The target is the copper chaperone PCu(A)C from Aurantimonadaceae: MFGRIAPLLATTATLLAQSSIGLSAGTQEPQRSAEVVVEHADLIISSNSDDPSLEGYLVIWNGTDQSTSITDMRSSAFEEITFVQTVKTKGEARVVVQETLSIPAHSELLMRPGGVFLSIDPGKLALRVGEQVSLEILYANGTSAEVAAMIKPDGAALEDHHHGMPQTGRP

The starting binder is a nanobody of 117 residues: QVQLVESGGGLVQAGDSLRLSCAASGRTSSILQMGWFRQAPGKERERVASILKISGYTDYADSVKGRFTISRDNAKRTLYLQMNTLKPEDTAVYYCAAWDKNGDDYWGQGTQVTVSS

Residues are numbered sequentially along each chain, without an antibody numbering scheme. The site spans several target strands and neighboring loops. In the starting complex, the binder's CDR1 reaches target Asp51 and Val95, while CDR2 lies across target Ile44, Glu55, Pro113 and Phe117. Trp99 of CDR3 rests against target Arg94, and framework Arg47 meets target Gly91 and Glu92.

Every structure and every effect on binding described here comes from computation, not experiment. Each design is made from the incumbent, the best design so far, and compared with it.

The first design changes leucine 32 to glutamate in CDR1, and is predicted to associate with the target far less readily than the incumbent. Leu32 lies against target Val95, whereas the variant has no reliably modelled binding mode. A carboxylate gives up favorable hydration when pressed against a hydrocarbon side chain, which probably makes it a poor neighbor for the valine.

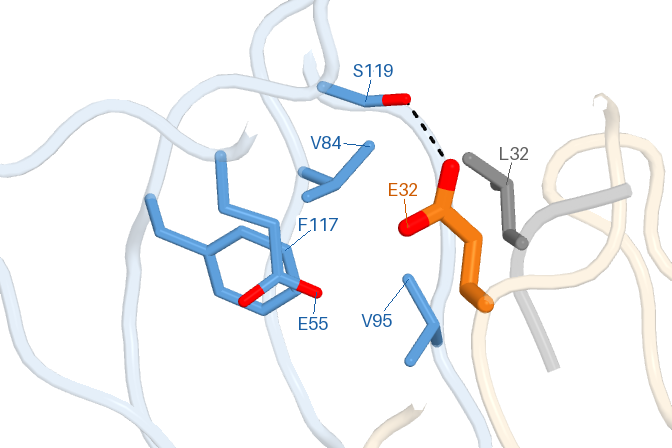
Leucine 32 to glutamate near target Val84, Val95 and Phe117, with the old side chain gray, the new one orange and target residues blue. Throughout, dashed lines are the polar contacts of just the one model drawn; the text goes by what most predictions agree on, which may be fewer bonds.

With lysine 101 to threonine in CDR3, predicted affinity declines. Lys101 only grazes target Glu80, Val97 and Asp121, and the variant cannot be placed with confidence. The lysine may offer some attraction to the two acids, but such marginal contacts do not establish a cause.

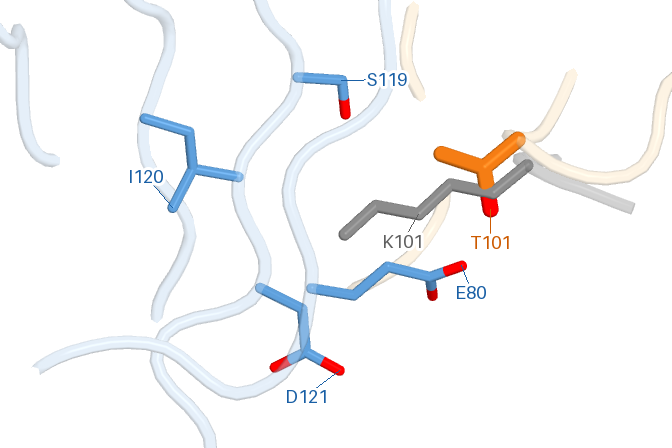
Lysine 101 to threonine, shown with target Glu80, Ser119, Ile120 and Asp121.

Changing tyrosine 57 to isoleucine in CDR2 costs predicted affinity. The tyrosine covers target Pro113 and Gly114; with isoleucine, the geometry of the complex is uncertain. Aromatic rings stack well on proline and on the exposed backbone of glycine, and a branched aliphatic group may be unable to reproduce that flat contact.

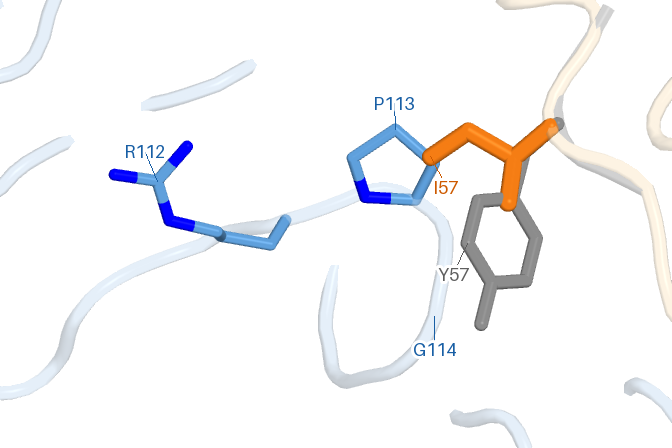
Tyrosine 57 to isoleucine near target Arg112, Pro113 and Gly114, with the variant superimposed on the earlier design's pose.

The design carrying tyrosine 57 to glutamate is expected to bind less readily than the incumbent. Again no dependable arrangement emerges once the ring is removed from target Pro113 and Gly114. Since both a hydrophobic and an acidic replacement fall short, the ring itself seems to matter.

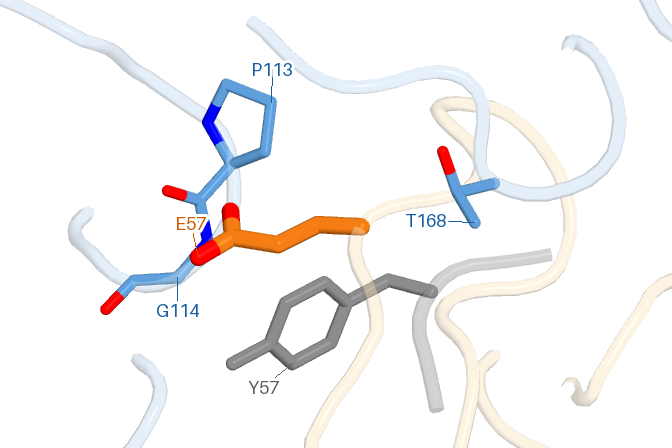
Tyrosine 57 to glutamate, shown with target Pro113, Gly114 and Thr168.

For serine 29 to valine in CDR1, computed affinity is about the same as the incumbent's, which stays in place. Ser29 forms a hydrogen bond to target Asp51 through its backbone. Valine keeps that bond and adds side-chain contact with the same aspartate. A main-chain bond can survive a change of side chain, and the extra nonpolar contact with a charged residue apparently adds little.

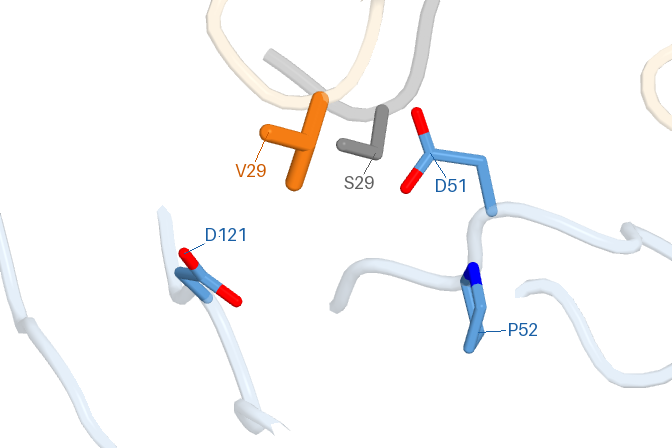
Serine 29 to valine beside target Asp51, Pro52 and Asp121.

As a result of leucine 32 to arginine, predicted affinity falls. The leucine's contact with target Val95 gives way to a complex that cannot be modelled reliably. Charges of both signs have now fared poorly here, suggesting that this part of the target prefers an uncharged partner.

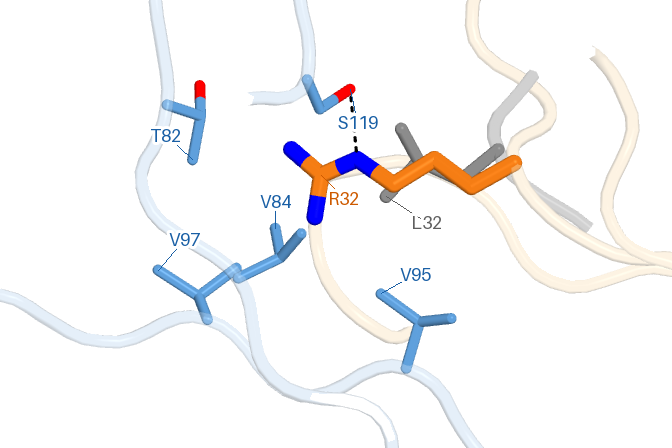
Leucine 32 to arginine among target Thr82, Val84, Val95, Val97 and Ser119.

The next design combines threonine 28 to serine with tyrosine 57 to arginine, and is predicted to associate less readily. In the incumbent, Thr28 of CDR1 hydrogen-bonds to target Asp51 and Tyr57 covers target Pro113 and Gly114; the variant's placement is unresolved. Serine retains a hydroxyl, and losing the ring would fit the earlier results at position 57, but the two effects cannot be separated.

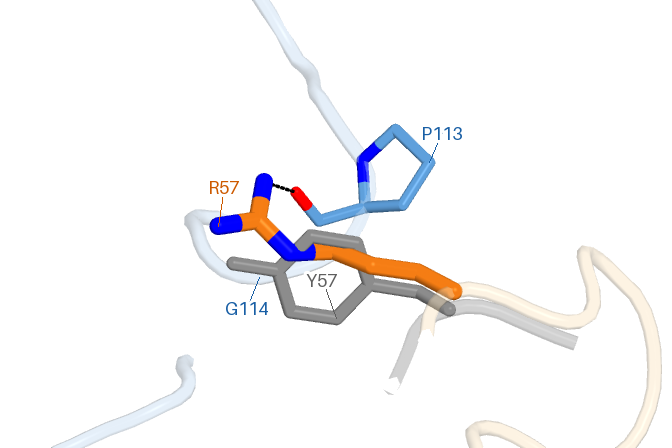
Tyrosine 57 to arginine, one of this design's two edits, near target Pro113 and Gly114.

Isoleucine 54 to alanine in CDR2 brings a large improvement in predicted affinity, and this design becomes the incumbent. Ile54 sits against target Ile44, Ser46, Ser53 and Glu55, with a backbone hydrogen bond to the glutamate. Alanine keeps all of these except the Ser53 contact.

Elsewhere, binder Leu32 gains contact with target Glu55, Val84 and Phe117. Binder Gln33 and Arg47 lose their hydrogen bonds to the backbone of target Val95 and Gly91, respectively, and binder Ser55 leaves target Pro113. A plausible reading is that isoleucine is too bulky for its place, and that a methyl group lets the neighboring loops settle more favorably.

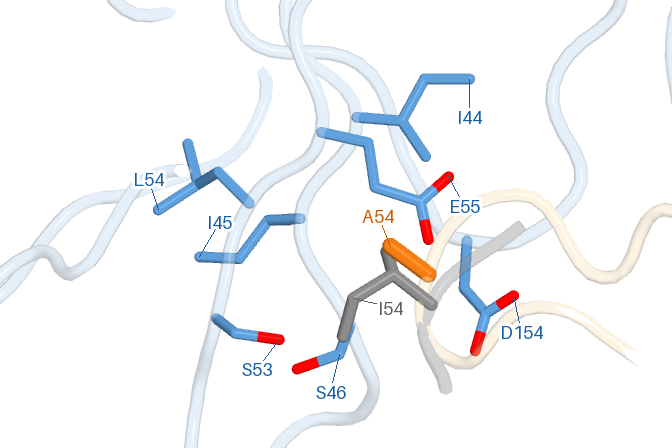
Isoleucine 54 to alanine, surrounded by target Ile44, Ser46, Ser53, Glu55 and Asp154.

On the Ala54 background, glycine 103 to serine in CDR3 causes a large loss of predicted affinity. Gly103 brushes target Val95 and Val97, and serine only Val97. The hydrogen bonds from binder Gln33 and Arg47 return, but Leu32 loses its new contacts with target Glu55, Val84 and Phe117. Glycine allows backbone conformations and close approaches that other residues resist, so even a small side chain may undo the arrangement reached with Ala54.

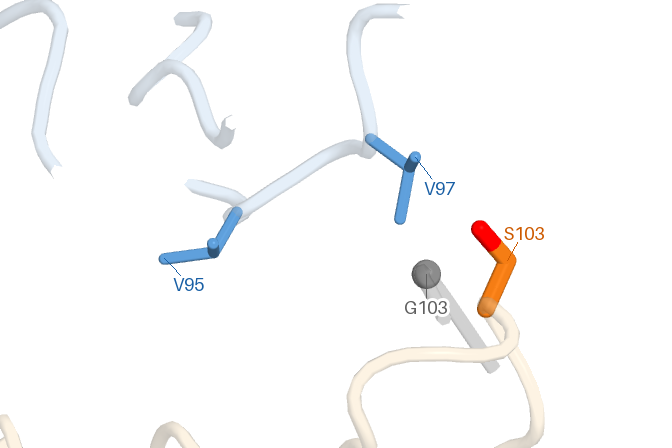
Glycine 103 to serine next to target Val95 and Val97.

A design pairing leucine 32 to isoleucine with lysine 101 to threonine is predicted to bind more readily, and both edits are carried forward. Ile32 retains the leucine's contacts with target Val84, Val95 and Phe117, and exchanges Glu55 for Ser119. Lys101, which in the incumbent forms a salt bridge with target Glu80, gives way to a threonine resting on target Thr82.

The binder shifts, restoring the hydrogen bond from its Gln33 to the backbone of target Val95 while giving up framework contacts with target Lys88 and Thr89. Compact branched side chains may suit these strands, but neither edit can be credited alone. Thr101 was unfavorable by itself in the starting design, so its effect may depend on its surroundings.

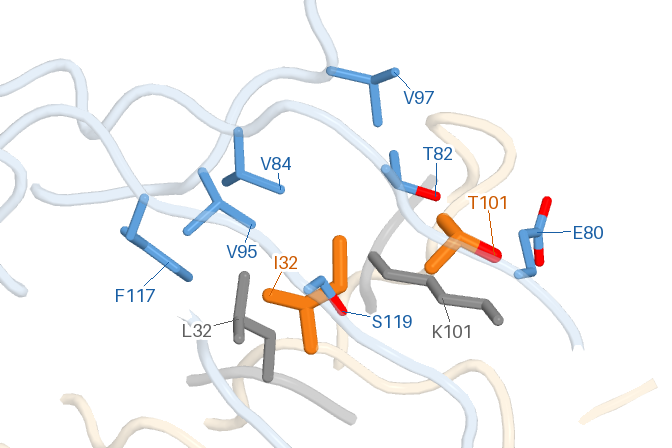
Leucine 32 to isoleucine and lysine 101 to threonine, with target Glu80, Thr82, Val84, Val95, Phe117 and Ser119.

Serine 29 to leucine lowers computed affinity. The serine now makes only glancing contact with target Asp51 and Asp121. Leucine presses against target Asp51 and Pro52, and binder Arg77 loses a salt bridge to target Asp50. Valine was tolerated in an earlier background, so the longer leucine may crowd this acidic loop enough to cost a charge pair.

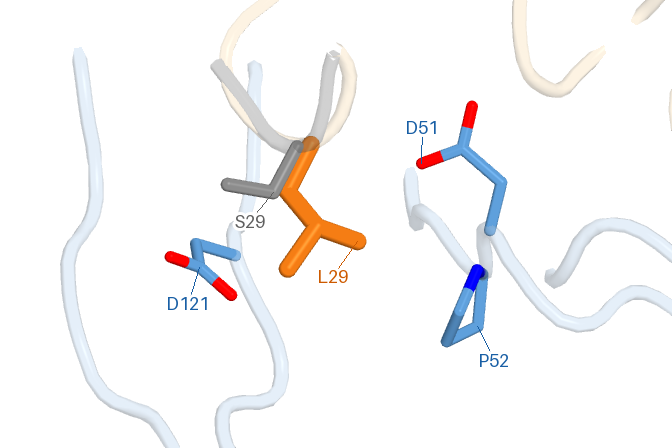
Serine 29 to leucine beside target Asp51, Pro52 and Asp121.

With glutamine 33 to lysine in CDR1, predicted affinity is lost. Glutamine both touches target Val95 and hydrogen-bonds to its backbone, whereas lysine keeps only the touch. The binder moves: its Trp99 gains contact with Val95, but Ile32 leaves that residue and Tyr57 leaves target Gly114. An amide can both donate and accept hydrogen bonds, and probably matches this strand better than a charged amine does.

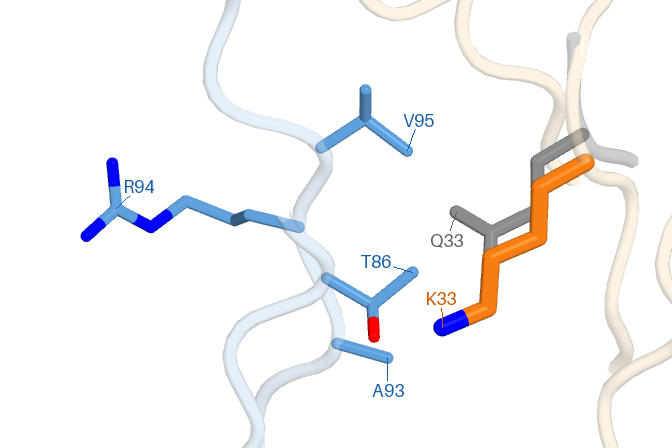
Glutamine 33 to lysine near target Thr86, Ala93, Arg94 and Val95.

The design with isoleucine 32 to phenylalanine and leucine 52 to isoleucine is expected to associate far less readily. Ile32 fits against target Val84, Val95, Phe117 and Ser119, and Leu52 of CDR2 against target Glu55, Pro113 and Phe117. The variant yields no trustworthy complex. Both edits preserve hydrophobicity, which points to shape, although either the larger ring or the relocated branch could be responsible.

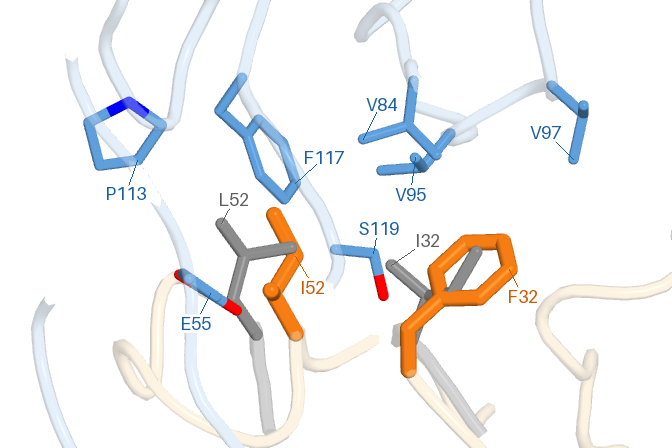
Isoleucine 32 to phenylalanine and leucine 52 to isoleucine, with target Glu55, Val84, Val95, Pro113, Phe117 and Ser119.

Isoleucine 32 to proline improves predicted affinity and gives a new incumbent. Of the isoleucine's partners, target Val84, Val95, Phe117 and Ser119, proline keeps only Ser119. The binder repositions so that its Arg27 forms a salt bridge with target Asp121, and the backbones of Thr28 and Ser29 hydrogen-bond to target Asp51. Binder Lys53 loses its salt bridge to that aspartate and its contact with target Ser53, while binder Ala54 leaves target Leu54.

Proline restricts the backbone, and may hold CDR1 in a shape that presents its polar groups to the two aspartates. Extensive hydrophobic contact at position 32 thus appears dispensable.

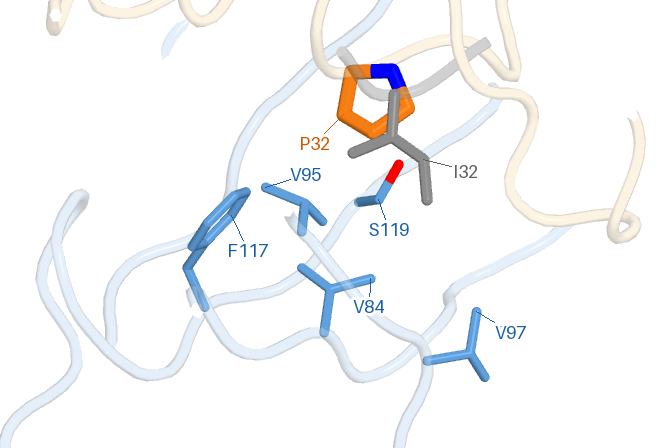
Isoleucine 32 to proline, shown with target Val84, Val95, Val97, Phe117 and Ser119.

As a result of proline 32 to tyrosine, predicted affinity drops sharply. Proline rests against target Ser119, whereas the tyrosine variant has no well-defined position on the target. The edit removes the backbone restraint and adds considerable bulk. Either could be costly, and the earlier phenylalanine-containing design is consistent with there being little room for an aromatic ring.

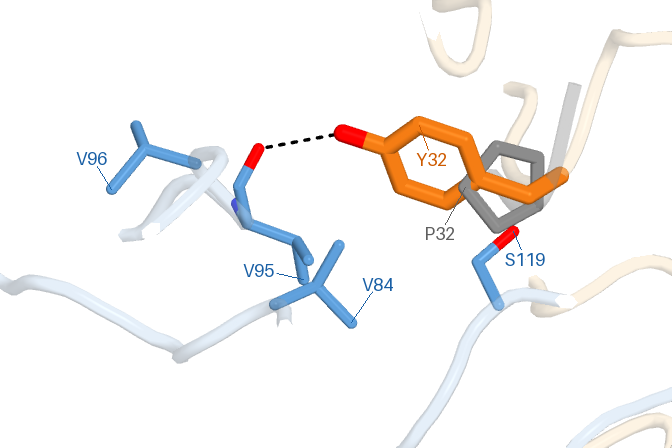
Proline 32 to tyrosine near target Val84, Val95, Val96 and Ser119.

The best design overall carries leucine 32 to proline, isoleucine 54 to alanine and lysine 101 to threonine. It is predicted to bind far better than the starting nanobody, with a confidently modelled interface.

Its sequence is: QVQLVESGGGLVQAGDSLRLSCAASGRTSSIPQMGWFRQAPGKERERVASILKASGYTDYADSVKGRFTISRDNAKRTLYLQMNTLKPEDTAVYYCAAWDTNGDDYWGQGTQVTVSS

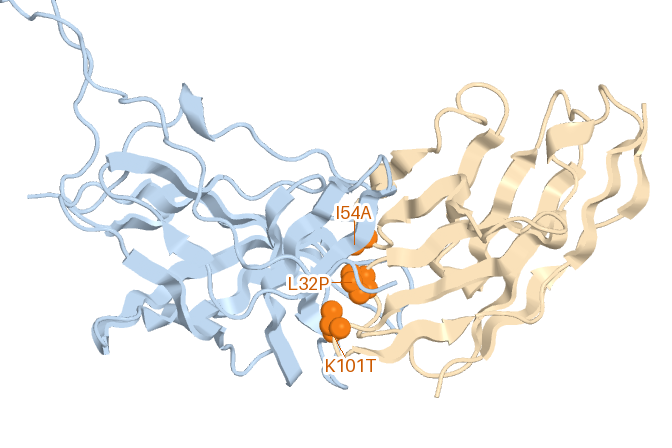
The whole final complex, with the target pale blue, the binder pale orange and the side chains that differ from the start as orange spheres.

Against this target, the predictions favor small or compact residues at several close approaches. Binder position 54 does better with alanine than isoleucine, touching target Ile44 and bonding through its backbone to target Glu55 and Gly155. Position 32 does best with proline beside target Ser119, and position 103 prefers glycine to serine. Thr101 lies on target Thr82 and Val97, though its benefit is never isolated. Tyr57 supplies a flat ring for target Pro113 and Gly114, and Gln33 an amide for the backbone of target Val95. Leu52, never edited alone, covers target Pro113 and Phe117.

Polar partners complete the modelled interface. Binder Thr28, Ser29 and Arg77 engage target Asp51, while binder Arg27 and Arg72 pair with target Asp121 and Asp154, respectively. Binder Asp59 pairs with target Lys88, and binder Asp105 with target Arg94. Most of these are untested by edits. The predictions disfavor charge or aromatic bulk at binder position 32, leucine at 29, lysine at 33, serine at 103 and loss of the ring at 57.